Client: The target is a 6-O-methylguanine DNA methyltransferase from the Bacteroidota/Chlorobiota group: MADSDFYRRVWAVVERIPAGCVATYGDIAEYLGRRSAARTVGWALNAAAGTAVPCHRVVNRNGVLTGKRFFETPTVMEERLRSEDVQFTGDDQVALDAHRWVPLDELPPPGTPLPLESVEDVPESGK

The starting design is a 64-residue minibinder: NERKEEIKELYNIAAGTFMARSDEIMAYLEENGASEELKEDVDDALYELGGAIHEFFRELLAAQ

Folding the sequences together gives this model.
């Protein structure tokens, strides 16, 4: 299915977001060539639940934690971001000015292969 | 156990249907020249609604 390839490309981008940074669903979708596909990026991240992909580092265009209800509890996403020193400007809203990471600015040109390290190589404990 | 499996199947159907209708809504907006701001607002609302559906089914499973 085409979604399987797109999902893996989303995961590859997201695993490169540094701790202390956040990306938006829209910026990821734009980098991958799928305008107006922000919610599809969100669906791909939900499918990565339980992997090492840092899904908590992806927020909407206003810095709002619109995906929080897909986590184990509604506070997990915020707790993880705060543990990475991400600042918040209000309830469920990160300080994008200070933390935004834009794939088009940070990654190789669109279309460049990005190896996916986390999902197929999620290790047994003790790796 | 049997009730939980039925609820999980209902969630999968509901979520899949919701995703398909969301795609149709966004395609309609695109085809009819909706502003970028409106498309972004609707896209965000649809994603949040998906989360609420997911949370509802999680609560329903916990009540079994």
């Amino acid at each position: 299915m085409a979604d399987s390839d797109f999902y893996r490309r989303v995961w590859a981008v997201v695993e490169r977001i540094p701790a202390g940074c956040v990306a938006t669903y829209g910026d990821i979708a734009e980098y991958l060539g799928r305008r107006s596909a922000a919610r599809t990026v969100g669906w791909a991240l939900n499918a990565a639940a339980g992997t090492a992909v840092p899904c908590h580092r992806v927020v909407n265009r206003n810095g709002v934690l619109t995906g929080k209800r897909f986590f184990e509890t509604p506070t997990v996403m915020e707790e993880r971001l705060r543990s990475e020193d991400v600042q918040f400007t209000g309830d469920d809203q990160v300080a994008l000015d200070a933390h935004r990471w834009v794939p088009l600015d940070e990654l190789p040109p669109p279309g460049t292969p990005l190896p996916l390290e986390s999902v197929e190589d999620v290790p047994e404990s003790g790796k | 156990n049997e009730r939980k499996e039925e609820i999980k199947e209902l969630y999968n159907i509901a979520a899949g249907t919701f995703m398909a209708r969301s795609d149709e809504i966004m395609a309609y907006l695109e085809e009819n020249g909706a502003s970028e701001e409106l498309k972004e607002d609707v896209d965000d609302a649809l994603y949040e609604l998906g989360g609420a559906i997911h949370e509802f089914f999680r609560e329903l499973l916990a009540a079994q």

What does the site look like?

Consultant: It combines arginines with aromatic side chains. The binder's first helix lies against target R39 and W43. Its second helix offers acidic residues to target R39, R61 and R69, and sets Y47 among target Y25, W43 and F70. Every structure and outcome here is computed, with no experimental confirmation.

Client: Each step is compared with the parent sequence, the best design so far. Does Y47Q enhance binding?

Consultant: No, predicted binding is essentially unaltered, so tyrosine stays. It touches target Y25, R39, G42, W43, T66, G67 and F70 and hydrogen-bonds to N46. Glutamine covers less surface but hydrogen-bonds to target Y25 and T66, which may compensate.

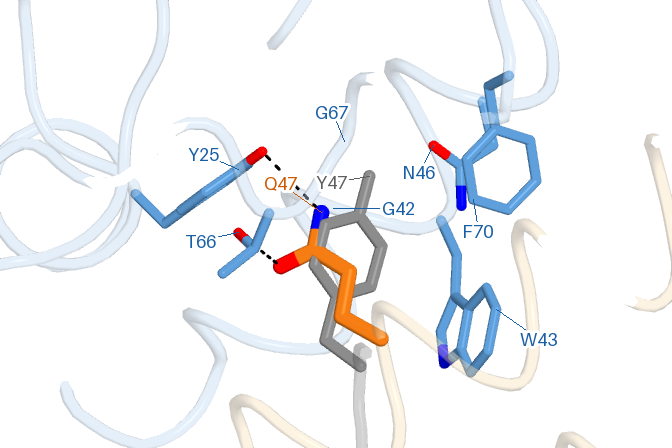
Y47Q near target Y25, W43, N46 and T66, with the old side chain gray, the new one orange and target residues blue. The close-ups each come from a single predicted structure, whose polar contacts are dashed; the text follows the consensus of the predictions, so the two can differ.

Client: What does M19K do to affinity?

Consultant: It raises predicted affinity and joins the parent sequence. Both side chains rest on target W43 from the first helix, while binder Y47 gains a hydrogen bond to the target's G42 backbone. Lysine's positive charge may suit the electron-rich tryptophan ring.

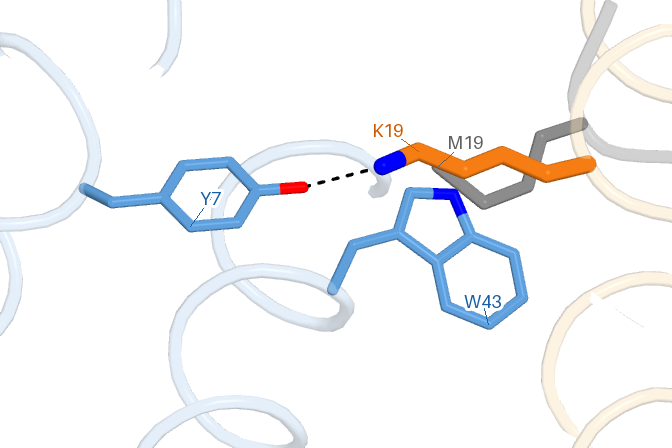
M19K with target Y7 and W43.

Client: Any binding benefit from A52Y?

Consultant: Yes, a predicted benefit, and it is carried forward. Alanine on the second helix scarcely reaches target R69, whereas tyrosine lies against it and forms a hydrogen bond. That added reach probably explains the gain.

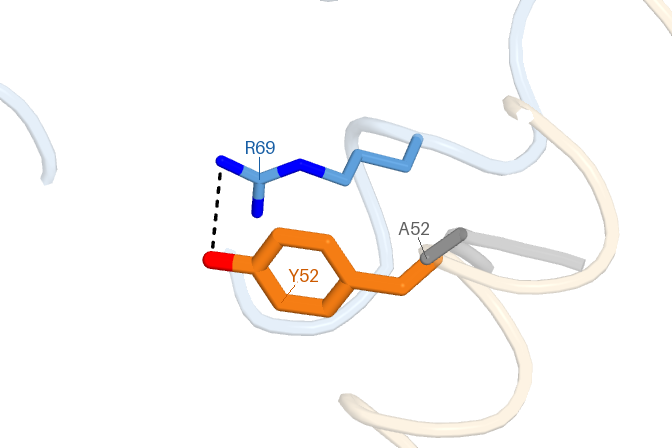
A52Y beside target R69.

Client: Does D44E improve binding?

Consultant: No, modelled binding is about the same, and the mutation is left out. A salt bridge to target R61 gives way to packing and a hydrogen bond with that residue's backbone, apparently an even trade.

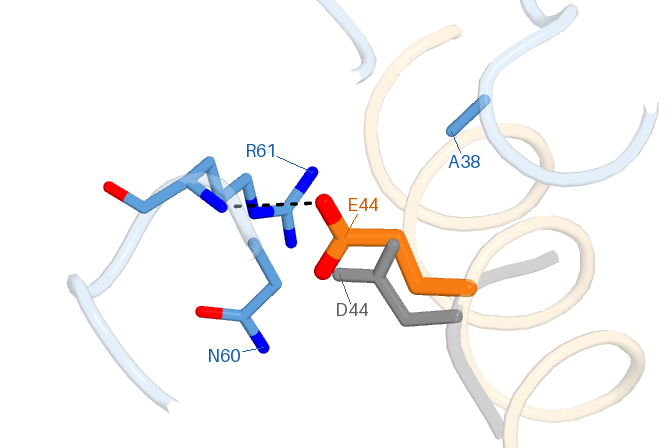
D44E with target A38, N60 and R61.

Client: How does E48V affect affinity?

Consultant: Predicted affinity holds steady, and E48 remains. Valine preserves the contact with target T66 but loses the salt bridge to R69, suggesting that this bridge is dispensable.

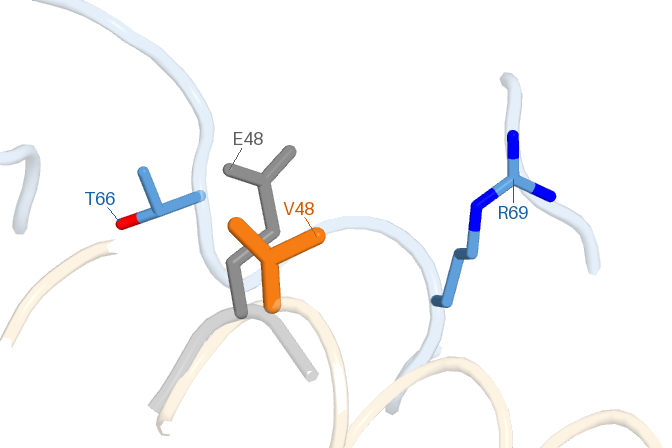
E48V near target T66 and R69.

Client: Any benefit from Y52E+H54V?

Consultant: None, the pair is a large predicted liability. Glutamate gives up tyrosine's packing and hydrogen bond with target R69, while valine still touches target F70 as histidine did. Losing tyrosine is the likelier cause, though neither mutation is isolated. An opposite charge near arginine evidently does not guarantee a salt bridge.

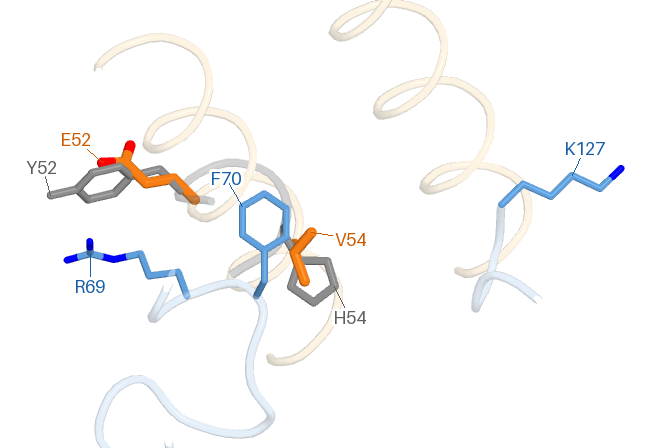
Y52E+H54V with target R69 and F70.

Client: Does the G51I variant bind more tightly?

Consultant: No, predicted binding falls sharply. Glycine only grazes target R69 and F70, and with isoleucine the binder cannot be placed reliably. The second helix may pass too close to the target here for a branched side chain.

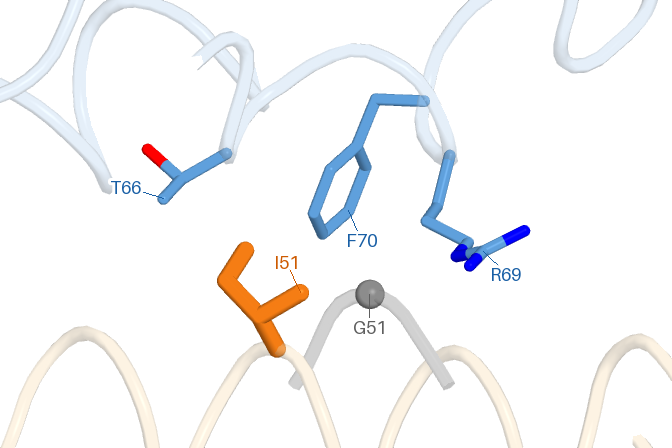
G51I near target T66, R69 and F70.

Client: What does G51F do to affinity?

Consultant: It greatly lowers expected affinity, so glycine stays. Again there is no trustworthy arrangement from which to read contacts. With both an aliphatic and an aromatic replacement faring badly, lack of room is a reasonable inference.

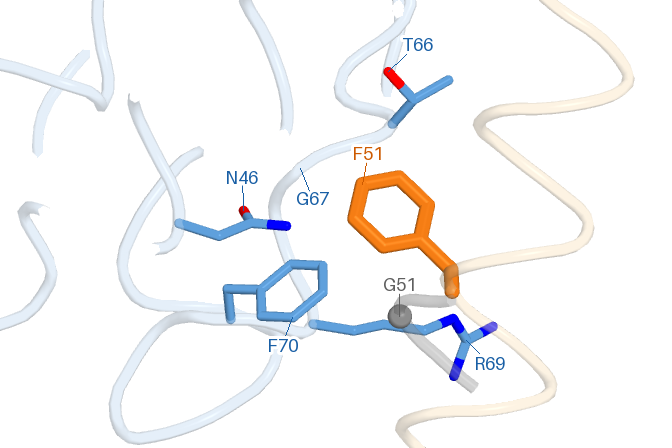
G51F with target N46, T66, R69 and F70.

Client: Is there any gain from E40F?

Consultant: None, it is a predicted liability. Phenylalanine still leans on target R61 but loses glutamate's salt bridge and backbone hydrogen bond to it. Binder D44 also loses its bridge there, so this arginine seems to prefer charged partners to packing alone.

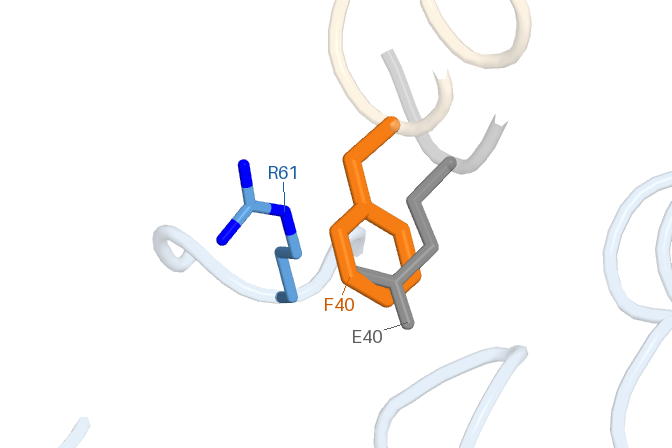
E40F beside target R61.

Client: Does D23Q+Y47T enhance binding?

Consultant: No, it greatly reduces computed binding. Binder position 23 exchanges its salt bridge with target R39 for contact with W43. Threonine hydrogen-bonds to target R39 and touches T66, but lacks tyrosine's aromatic contacts and bond to N46. Either mutation could be responsible.

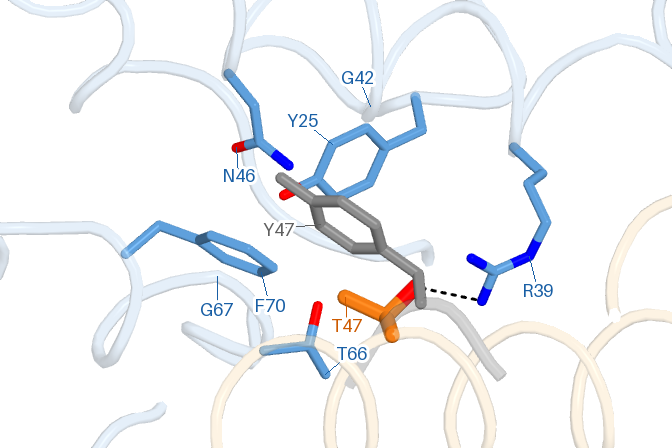
Y47T among target Y25, R39, N46, T66 and F70.

Client: What happens to affinity with D43F+D44E?

Consultant: It drops steeply in the prediction. Binder D43 hydrogen-bonds to the target backbone at A38 and R39 and forms a salt bridge with R39; phenylalanine keeps only the packing. Position 44 shifts from target R61 to N60 and T66. Since D44E alone is neutral, D43F is the probable cause.

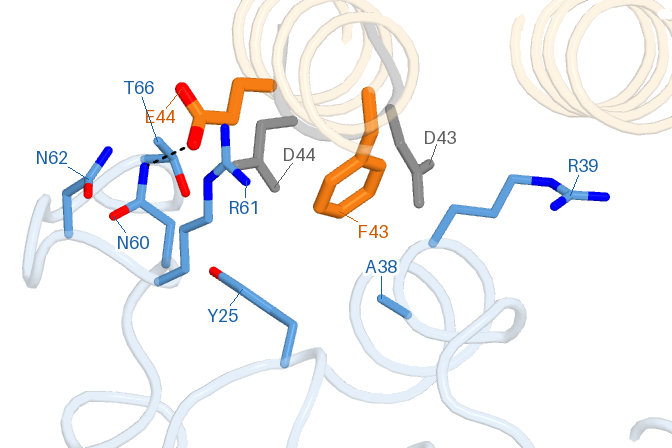
D43F+D44E with target A38, R39, N60, R61 and T66.

Client: Any binding benefit from D44Y?

Consultant: None, it carries a heavy predicted cost. Tyrosine reaches target Y25, A38, N60 and R61 and hydrogen-bonds to the G26 and R61 backbones. However, aspartate's salt bridge to target R61 disappears, as does binder E40's backbone hydrogen bond to it. The new contacts apparently cannot pay for putting a bulky, neutral ring in an acid's place.

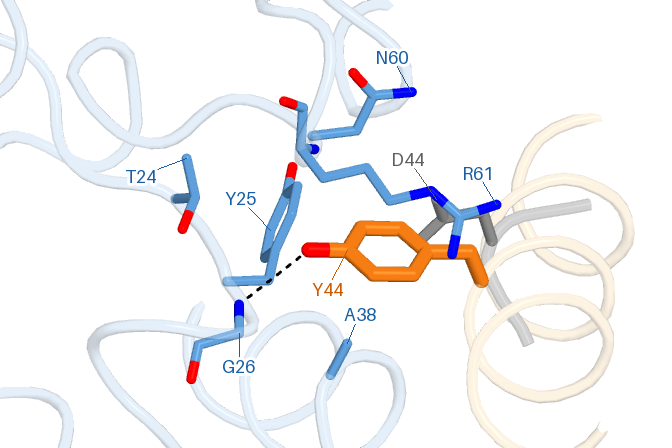
D44Y among target Y25, G26, A38, N60 and R61.

Client: Does D44E+G50S strengthen binding?

Consultant: Yes, it enhances predicted binding, and both mutations enter the parent sequence. Glutamate keeps the salt bridge to target R61, bonds to its backbone and touches N60. Glycine only brushed target F70, whereas serine hydrogen-bonds to target W43. Because D44E alone changes little, the gain likely comes from serine or from the combination.

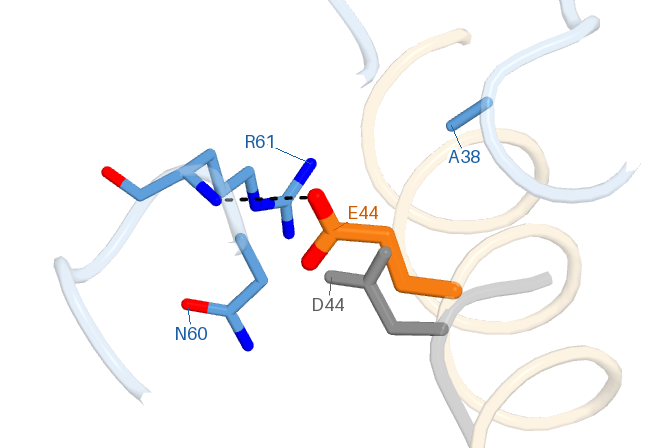
D44E beside target A38, N60 and R61.

Client: What does A15M do to affinity?

Consultant: It raises modelled affinity and is kept. Neither residue at this first-helix position touches the target consistently, so direct contacts do not explain the result. Binder S50 gains packing against target W43, hinting at an indirect adjustment.

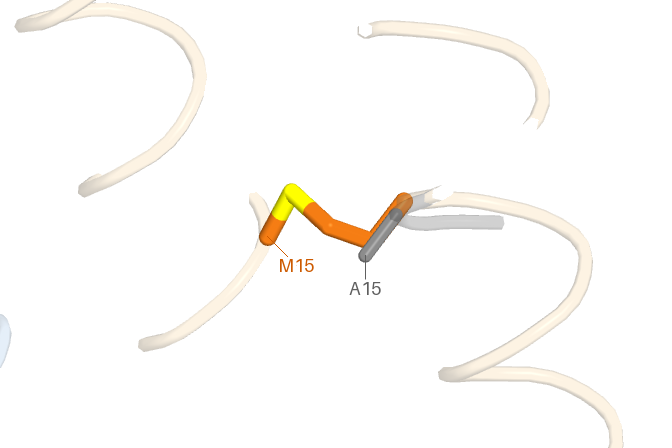
A15M, with no target residue close enough to be drawn.

Client: Any advantage to S50R+Y52A?

Consultant: None, the predicted penalty is large. Arginine still lies against target W43 but lacks serine's hydrogen bond, and alanine surrenders tyrosine's hold on target R69. Both losses plausibly matter, though their shares cannot be separated.

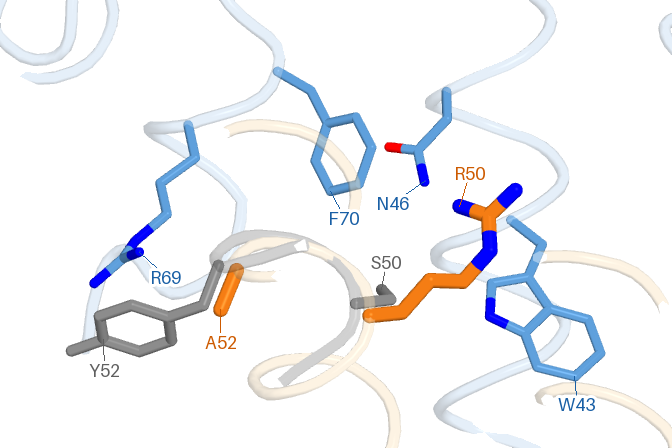
S50R+Y52A with target W43, N46, R69 and F70.

Client: Does S50V enhance binding?

Consultant: No, it reduces predicted binding, and serine stays. Valine contacts target F70 in place of W43 and has no hydroxyl to offer. This supports the idea that serine's hydrogen bond is useful.

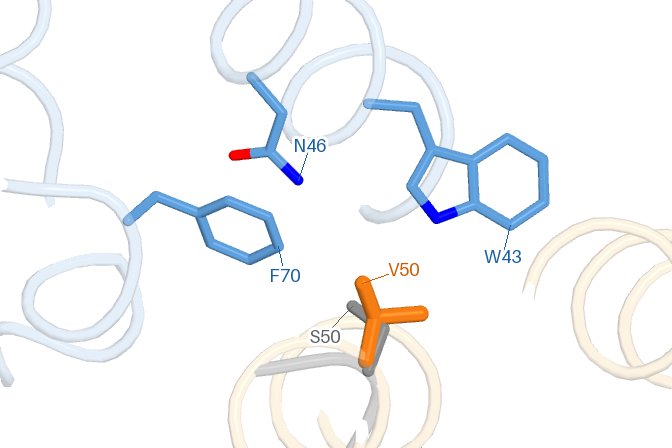
S50V near target W43, N46 and F70.

Client: How does E37Q+Y47V change affinity?

Consultant: It lowers computed affinity severely. Binder position 37 hardly meets target R61 either way. Valine retains target Y25 and R39 but loses G42, W43, N46, G67 and F70, and binder S50 loses its hydrogen bond. Y47V is the likelier cause, though it is not tested alone. Short, branched valine and threonine may lack the reach that lets glutamine compensate.

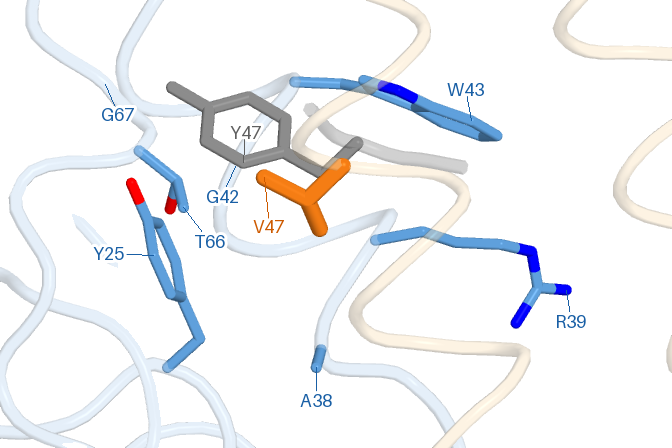
Y47V among target Y25, R39, G42 and W43.

Client: Any binding benefit from E36W?

Consultant: No benefit and no harm are predicted, so E36 remains. Its salt bridge to target R35 becomes a glancing tryptophan contact, suggesting that pairing with this loop arginine contributes little.

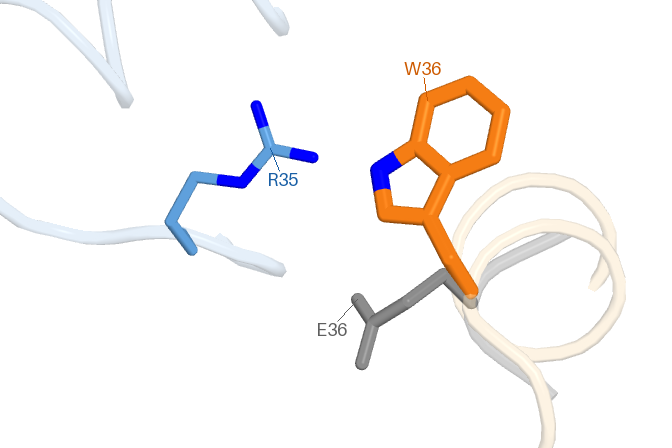
E36W beside target R35.

Client: Does the L46A variant improve binding?

Consultant: No, expected binding is much the same, and the parent sequence stands. Leucine rests on target R39, while alanine only skims R39 and W43. That packing seems expendable, perhaps because other binder residues already engage this arginine.

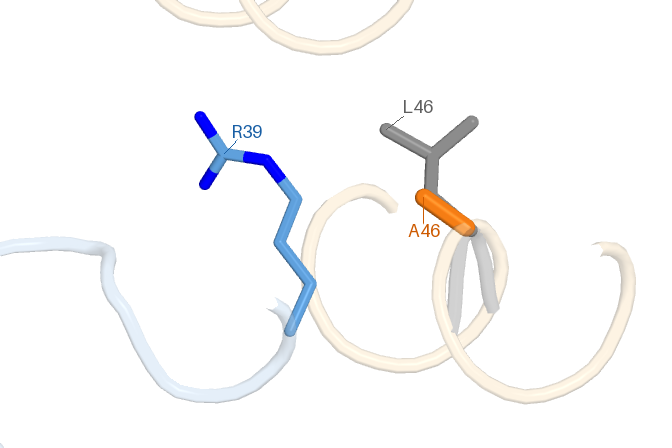
L46A beside target R39.

Client: Which design comes out best overall?

Consultant: The one carrying A15M+M19K+D44E+G50S+A52Y. It is predicted to bind far better than the start, with a confidently modelled interface: NERKEEIKELYNIAMGTFKARSDEIMAYLEENGASEELKEDVDEALYELSGYIHEFFRELLAAQ

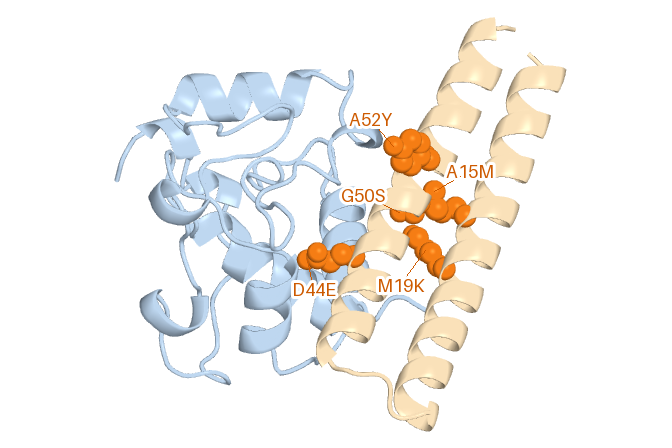
The whole final complex, with the target pale blue, the binder pale orange and side chains that differ from the start as orange spheres.

Client: What does this target want from a binder?

Consultant: The predictions favor acidic side chains facing target R39 and R61. Binder D43 pairs with R39 and bonds to the nearby backbone, while E40 and either aspartate or glutamate at 44 meet R61. Binder D23 and D41 add salt bridges, though their individual worth is untested.

Around the target's aromatic residues, they favor a side chain with reach and hydrogen bonding at binder position 47: tyrosine, with glutamine comparable in the starting design. They also favor binder K19 and a small, polar S50 against target W43, and binder Y52 against target R69. Methionine at binder position 15 helps without a steady contact, while positions 36, 46 and 48 tolerate the replacements tried.

They argue against bulk at binder position 51, aromatic rings replacing the acids at 40, 44 and probably 43, valine at 50, and probably short, branched residues at 47.